Antibody Fv variants against an antitoxin Xre/MbcA/ParS-like domain

The starting design was an antibody Fv whose heavy-chain and light-chain loops sat across a loop and adjoining helices of the target, an antitoxin Xre/MbcA/ParS-like toxin-binding domain-containing protein from Alphaproteobacteria. All structures and binding effects described here were computational predictions, not measurements. Residues were numbered sequentially along each chain.

Target sequence: MLAAFLDDIREGDMIAPRRMAERLRLPMTRLSRLAHLNRNTMTTHPGSPAVQAKLGEIARIIARAADLAGDEGKAIIWFKHQPLPGFGKTPEELVEDGHADIVIEDLDRMAAGVYS

Starting design: VH: QVQLVQSGAEVKKPGSSVKVSCKASGGTFSRSFVSWVRQAPGQGLEWMGWILPYKGLTNYAQKFQGRVIITADESSNTAYMELNSLKSEDTAVYYCAKEGVKYSSGSDTYSYGAFRIWGQGTMVTVSS VL: DIVLTQTPLSLPVSLGDQASISCRSSQSLELFFGNTLLHWYLQKPGQSPKLLIYKVSNRASGVPDRFSGSGSGTDFTLKISRVEAEDLGVYFCSQASSDTGPTFGAGTKLELK

Predicted complex (target, then binder):
């Protein structure tokens, strides 16, 4: 499950920003804001460690949500449209606000219940 | 064992403000939510908002938006709730509360809003 | 905001009776991934609330097995199989599924006849 999403957004060994933007149905400018990246850096140096780390953080959120939902499409809908309980903001909004770690922690809490 | 100890009772005049403190001991403070819940005499419970201390991130119930300010001081493991423009209907016991959640524990899995740990409560009386 | 309606508001019992308390939600409490954040508290006079049941049916640590929770969607029930004196007080249901924050039912007072 996790590997399938990551495979869908990669070219070779790295995340391809264009593929990721397409899968998330976002313009490249929007993806750069979401990832807190300079757009030119993201497009001209996509393989750099900084670009890969920031895009990878978002990709892991989607992949973990897809594993919980059993469906990548549901995970993307959740990311873009479903406010988190008590936050009043969607995962996308929280990530754009610099709170990707909150979204990851929320997913980890949900996943822990699955292992019981 | 996590404990929450609140500041003492207060008597206030309409139009003034109150700031209630909530000191945590015996556990993690910075990375878990602190919520504030109030209870008017003979009434039910009403959630006011929360703070995630290490982020300074807050969310407030719509009813209190614009009147409540929740803050935290990580160095003293203390959260604060300030309620402004007090009215007689703000007379209540104010509680701080925490989830007992370690997100990697099976017994604590996704129990947001399950307040396991409560302060002793702070009575705030608003009267002319 | 999600409204929780508890019935009854007052429940007179004799010790040893079964007790059943209903909590109905104005909308489904099931989250996107299937979790339902419906919790139950007991508040005794002069005390802070105490968590009894979390996520519909899970007993909190130290809560006796005579307490059980059930339900789904919008309808939830707390049952006490044999009421003891220490069980008297006000029971609240609470939801934490809403994006606008937790809300509480008005409470059910469990009291001696």
């Amino acid at each position: 499950m996790l590997a399938a999403f990551l495979d869908d957004i990669r070219e070779g060994d790295m995340i391809a920003p264009r593929r990721m933007a397409e899968r998330l149905r976002l313009p490249m400018t929007r993806l750069s804001r979401l990832a807190h990246l300079n757009r030119n850096t993201m497009t001209t140096h996509p393989g750099s460690p900084a670009v890969q780390a920031k895009l990878g953080e978002i990709a892991r959120i989607i992949a973990r949500a897809a594993d919980l939902a059993g469906d990548e499409g549901k995970a993307i809908i959740w990311f873009k449209h479903q406010p988190l309980p008590g936050f009043g903001k969607t995962p996308e909004e929280l990530v754009e606000d610099g709170h990707a770690d909150i979204v990851i922690e929320d997913l980890d809490r949900m996943a822990a219940g699955v292992y019981s | 064992q996590v404990q929450l100890v609140q500041s003492g009772a207060e008597v206030k005049k309409p139009g003034s403000s109150v700031k209630v403190s909530c000191k945590a001991s015996g556990g993690t403070f910075s990375r878990s939510f602190v919520s504030w819940v109030r209870q008017a005499p003979g009434q039910g419970l009403e959630w006011m908002g929360w703070i995630l201390p290490y982020k300074g991130l807050t969310n407030y119930a719509q009813k209190f938006q614009g009147r409540v300010i929740i803050t935290a001081d990580e160095s003293s493991n203390t959260a604060y709730m300030e309620l402004n423009s007090l009215k007689s209907e703000d007379t209540a016991v104010y509680y701080c509360a925490k989830e007992g959640v370690k997100y990697s524990s099976g017994s604590d899995t996704y129990s947001y809003g399950a307040f396991r740990i409560w302060g002793q409560g702070t009575m705030v009386t608003v009267s002319s | 905001d999600i409204v929780l309606t508890q019935t009854p508001l007052s429940l007179p019992v004799s010790l040893g009776d079964q007790a059943s308390i209903s909590c109905r939600s104005s909308q489904s409490l099931e989250l996107f991934f299937g979790n339902t954040l419906l919790h139950w508290y007991l508040q005794k006079p002069g005390q802070s609330p105490k968590l009894l049941i979390y996520k519909v049916s899970n007993r909190a640590s130290g809560v006796p097995d005579r307490f059980s929770g059930s339900g789904s969607g919008t309808d939830f029930t707390l049952k006490i199989s044999r009421v003891e004196a220490e069980d008297l007080g006000v029971y609240f249901c609470s939801q934490a599924s809403s994006d606008t924050g937790p809300t509480f039912g008005a409470g059910t007072k469990l009291e001696l006849k």

Both chains gripped the target loop from P83 to G88, using heavy-chain W50 and N59 and light-chain S98 and D99. Light-chain F32 and F33 covered a largely hydrophobic patch around target W78, while heavy-chain R31 and K55 formed salt bridges with target E105 and D101, respectively. Each trial was compared with the parent sequence, the best design up to that point.

Trial 1 introduced light-chain F33I and D99P, which together boosted predicted binding. In CDR-L1, the smaller isoleucine kept contact with target A65, A69 and W78, exchanged L68 and L107 for M110, and gained a backbone hydrogen bond to Q82. In CDR-L3, proline still lay against target P83 but lacked the aspartate's backbone bond to G88. The pose shifted, bringing light-chain L31 against target Q82 and F32 against target I77. Neither replacement could be credited alone, and both entered the parent sequence.

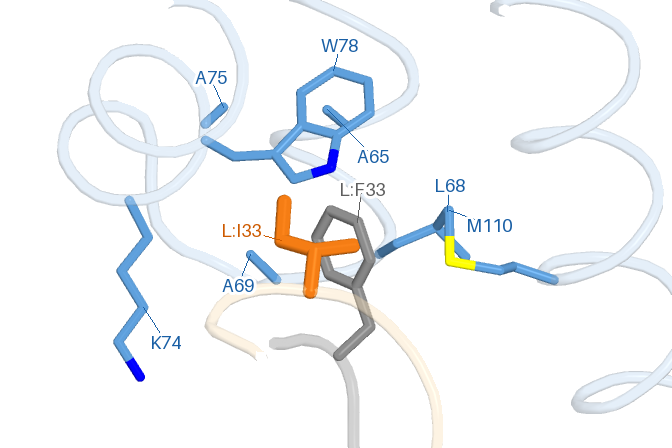
Light-chain F33I near target A65, A69, W78 and M110, with the old side chain gray, the new one orange and target residues blue. Each close-up shows one of several predicted models, with close polar atoms joined by dashes; the text follows the consensus of the predictions, so the two can differ.

For the heavy-chain K102Y and light-chain L31Q variant in trial 2, predicted affinity fell. The CDR-H3 tyrosine reached target R109 and A112, where lysine had made no stable contact, and glutamine met target Q82 as leucine had. These contacts did not explain the decline, and the variant was dropped.

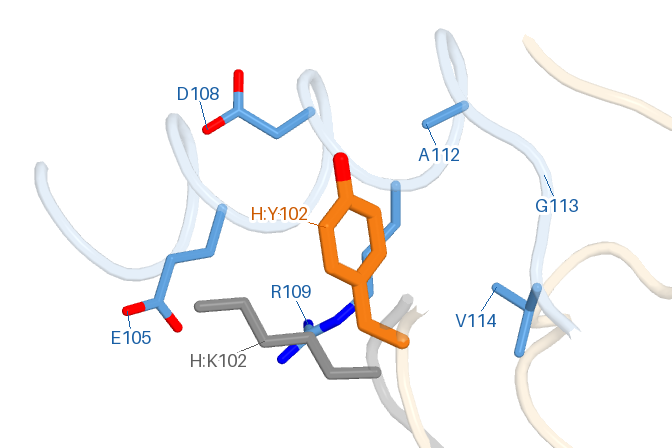
Heavy-chain K102Y near target R109 and A112.

With heavy-chain K55I and N59Q and light-chain P99H in place in trial 3, predicted binding was far weaker, and no reliable pose emerged. In the parent sequence, CDR-H2 K55 had bonded to target H99 and D101, N59 to the target G86 backbone, and light-chain P99 had rested on target P83. Isoleucine cannot make the lysine's polar bonds, which may have contributed, although the replacements were not separated. None was kept.

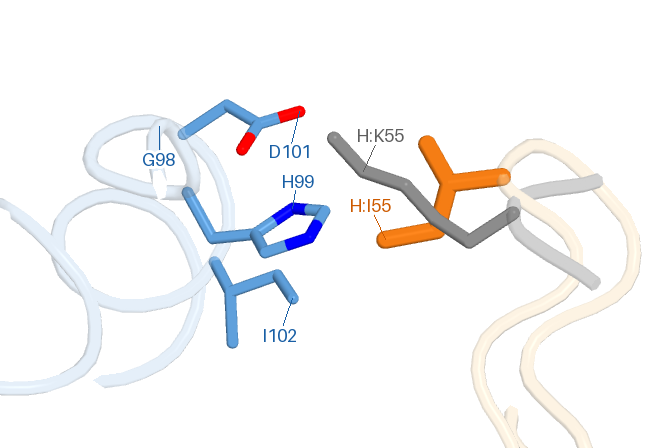
Heavy-chain K55I near target H99, D101 and I102.

In trial 4, the heavy-chain T109S and light-chain G34L variant was predicted to perform far worse than the parent sequence. Heavy-chain position 109 only grazed the target with either residue. Leucine added packing against target P85 and M110, but heavy-chain K55 lost its hydrogen bond to target H99. CDR-L1 may have needed the small size or backbone freedom of glycine. Both replacements were discarded.

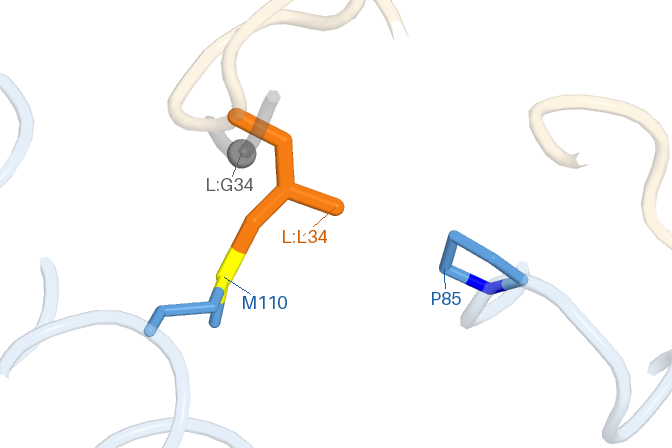
Light-chain G34L near target P85 and M110.

Trial 5 combined heavy-chain R31Y and Y112F with light-chain L31M, and the effect was to reduce predicted binding. The CDR-H1 arginine had lightly touched target E105, whereas tyrosine found no lasting partner. Phenylalanine preserved packing on target P85 and G86, and methionine added P85 to the existing Q82 contact, while heavy-chain L57 lost target H99. Removing a positive charge near an acidic helix was one possible cost. The parent sequence was retained.

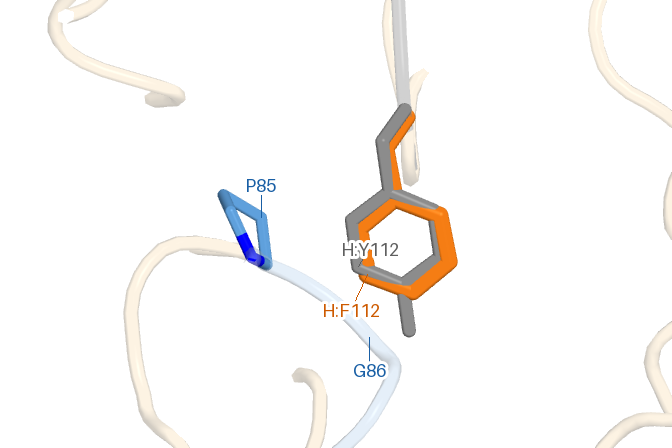
Heavy-chain Y112F near target P85 and G86.

For trial 6, with heavy-chain Y110K and light-chain F32H and P99E, predicted affinity fell sharply. The CDR-H3 tyrosine had packed against target R109, which lysine scarcely reached, perhaps because like charges repel. Histidine kept target I77 and the backbone bond to Q82, and glutamate kept target P83 while adding G88. The pose moved, however, and heavy-chain K55 parted from target H99. The variant was set aside.

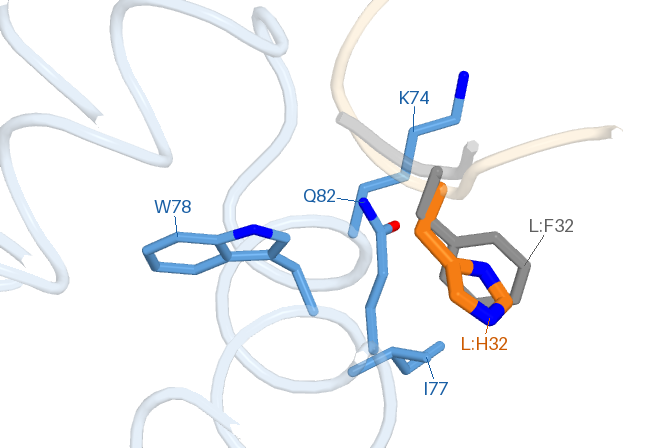
Light-chain F32H near target K74, I77, W78 and Q82.

With heavy-chain F33P and G106S and light-chain I33F in trial 7, predicted binding was about the same as for the parent sequence. Proline gave up the CDR-H1 contact with target F87, and heavy-chain position 106 remained unengaged. The restored light-chain phenylalanine regained target L68 but lost the backbone bond to Q82. Gains and losses may have offset one another, and the parent sequence stood.

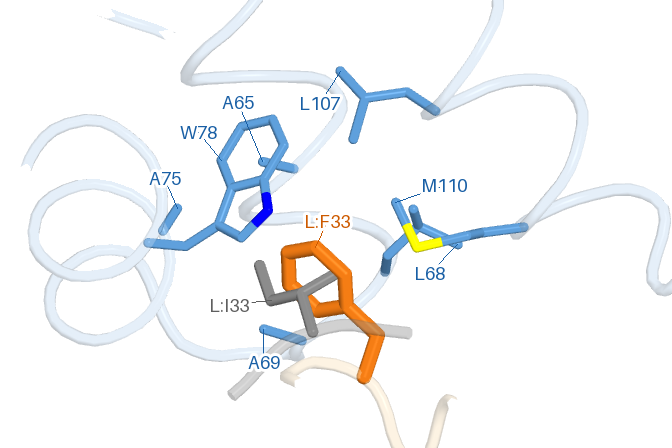
Light-chain I33F near target A65, L68, A69, W78 and M110.

In trial 8, a variant carrying heavy-chain F33P and K55H and light-chain I33F and N35Q was predicted to outperform the parent sequence. Histidine traded the salt bridge to target D101 for a hydrogen bond, kept I102 and lost H99. Light-chain N35 had lacked a stable contact, but the longer glutamine hydrogen-bonded to the target M110 backbone. Light-chain F33 again reached target L68 and L107, and heavy-chain P33 left target F87, while heavy-chain E99 gained a salt bridge with target R109. Because F33P and I33F had also appeared in the level trial 7, K55H and N35Q were the likelier contributors, though neither was isolated. All four were carried forward.

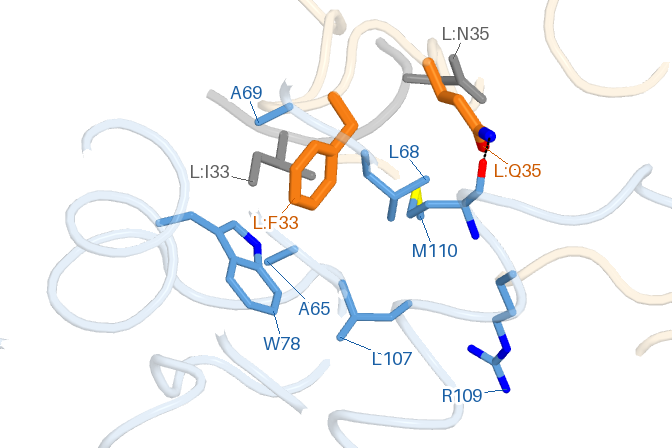
Light-chain I33F and N35Q near target L68, W78, L107 and M110.

Trial 9 paired heavy-chain S111M with light-chain P99W and lowered predicted binding. Methionine lost the serine's faint contact with target Y115. Tryptophan kept target P83 and added packing on G88, but the backbone bond to F87 disappeared, as did the contact between light-chain L37 and target P85. Heavy-chain R31 gained a salt bridge to target D101, yet the bulky ring may have disturbed the fit along the target loop. Neither replacement was kept.

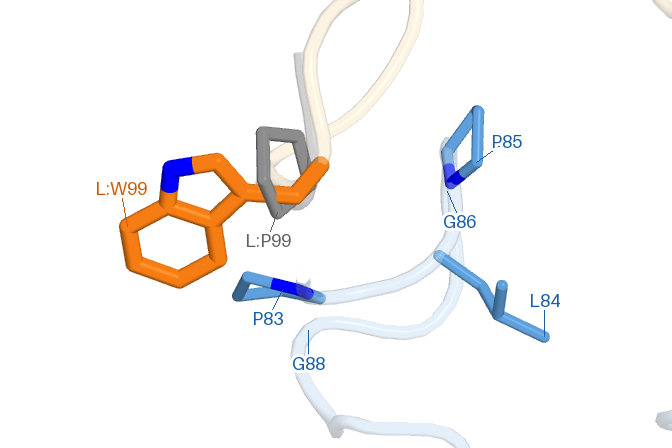
Light-chain P99W near target P83, G86 and G88.

For the trial 10 variant, with heavy-chain W50T, H55Y and T109N and light-chain A60S, predicted affinity dropped steeply, and the complex could not be modelled with confidence. Heavy-chain W50 had covered target G86 and F87, and H55 had engaged target D101 and I102, whereas the other two positions had no stable contacts. Losing the broad tryptophan surface or enlarging the histidine could each have been responsible. The variant was dropped.

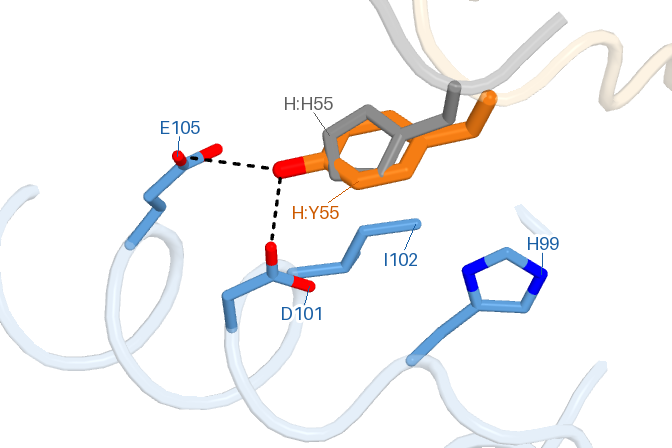
Heavy-chain H55Y near target H99, D101 and I102.

With light-chain F33W, S97N and G101R in trial 11, predicted binding was much weaker, again without a dependable pose. Light-chain F33 had occupied the patch around target W78, while S97 and G101 in CDR-L3 had just brushed target P85 and G86. Every replacement added bulk, so crowding was plausible, but its source was unresolved. The parent sequence was unchanged.

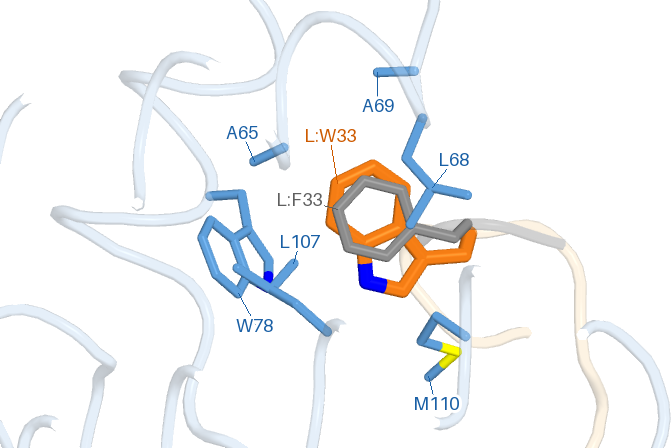
Light-chain F33W near target A65, L68, A69, W78 and L107.

In trial 12, the heavy-chain H55D and Y112W variant fared far worse in the prediction and yielded no trustworthy pose. Aspartate put a negative charge where histidine had bonded to target D101, probably causing repulsion. Tryptophan may also have been too large for the tyrosine's place against target P85 and G86. Both were discarded.

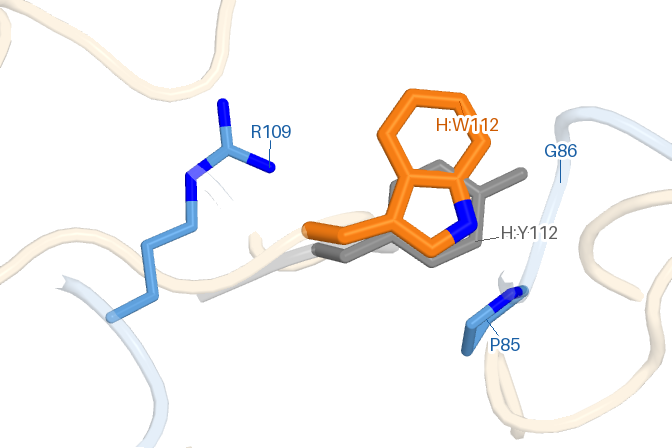
Heavy-chain Y112W near target P85, G86 and R109.

Trial 13 introduced light-chain E30V, F33M and A96S, which raised predicted binding. The flexible, hydrophobic methionine kept target A65, A69 and W78 and, like isoleucine earlier, met M110 in place of L68 and L107. Light-chain position 30 remained unengaged, and position 96 still only skimmed target P85. Heavy-chain R31, H55 and Y110 gained contacts with target D101, H99 and D108, respectively, suggesting that the Fv had settled more closely. The three replacements were adopted together, their separate effects unknown.

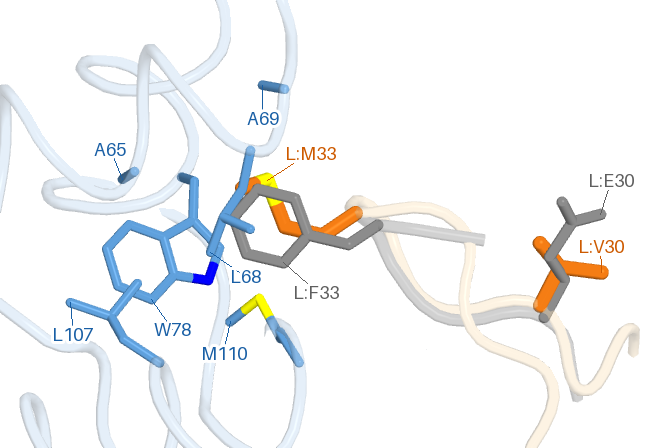
Light-chain F33M and E30V, with target A65, A69, W78 and M110.

For heavy-chain Y112M with light-chain S97D in trial 14, predicted affinity fell markedly. In this parent sequence, the tyrosine had packed against target P85, D106, R109 and M110 and hydrogen-bonded to D106. Methionine, lacking both ring and hydroxyl, contacted only target F87, and heavy-chain Y110 lost target E105 and D108. Aspartate touched target P85 as lightly as serine had. The loss of CDR-H3 contacts was the likelier cause, and neither replacement was kept.

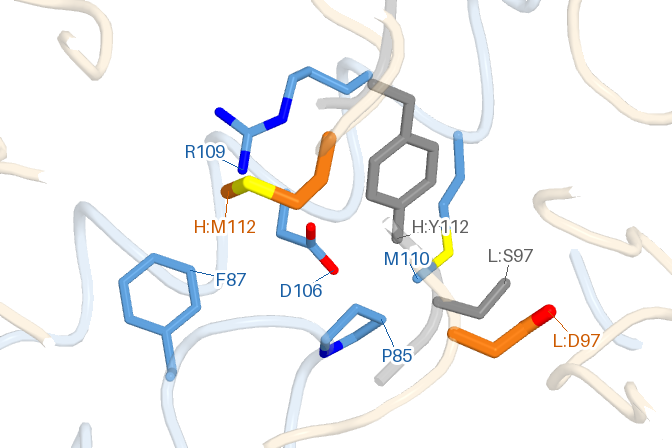
Heavy-chain Y112M and light-chain S97D near target P85, F87, D106, R109 and M110.

The best design was that of trial 13, with a confidently modelled interface and predicted binding far stronger than at the start. It carried heavy-chain F33P and K55H and light-chain E30V, F33M, N35Q, A96S and D99P.

Final design: VH: QVQLVQSGAEVKKPGSSVKVSCKASGGTFSRSPVSWVRQAPGQGLEWMGWILPYHGLTNYAQKFQGRVIITADESSNTAYMELNSLKSEDTAVYYCAKEGVKYSSGSDTYSYGAFRIWGQGTMVTVSS VL: DIVLTQTPLSLPVSLGDQASISCRSSQSLVLFMGQTLLHWYLQKPGQSPKLLIYKVSNRASGVPDRFSGSGSGTDFTLKISRVEAEDLGVYFCSQSSSPTGPTFGAGTKLELK

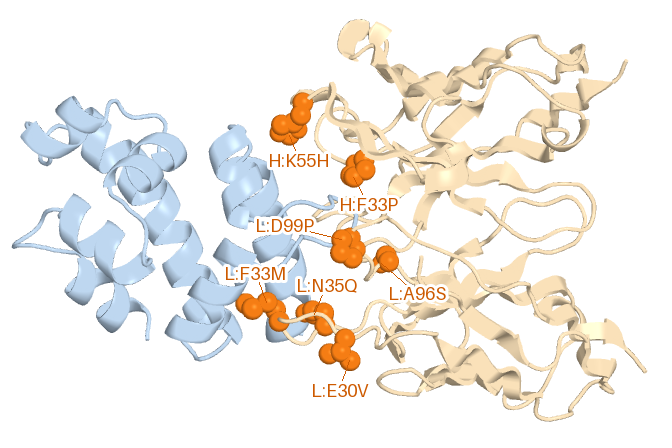
The whole final complex, with the target pale blue, the binder pale orange and side chains differing from the start shown as orange spheres.

Overall, the predictions favored a close grip on the target's P83 to G88 loop, through aromatic packing from heavy-chain W50, a hydrogen bond from heavy-chain N59, and backbone bonds from light-chain S98 and the compact P99. The patch around target W78 suited light-chain F32 beside a hydrophobic residue at position 33, where methionine, isoleucine and phenylalanine all appeared in improved designs. Light-chain Q35 supplied a polar group long enough to reach the target M110 backbone. Along the helix from target D101 to R109, the favored design placed heavy-chain R31 and H55 at D101, heavy-chain E99 at R109, and tyrosines at heavy-chain 110 and 112, which combined packing with hydrogen bonds to target E105 and D106.

The predictions argued against like charges facing target D101 or R109, replacement of heavy-chain W50, Y110 or Y112, and added bulk at light-chain G34, P99 or G101, or tryptophan at light-chain 33. Each of these cautions came from combined replacements and therefore remained an inference.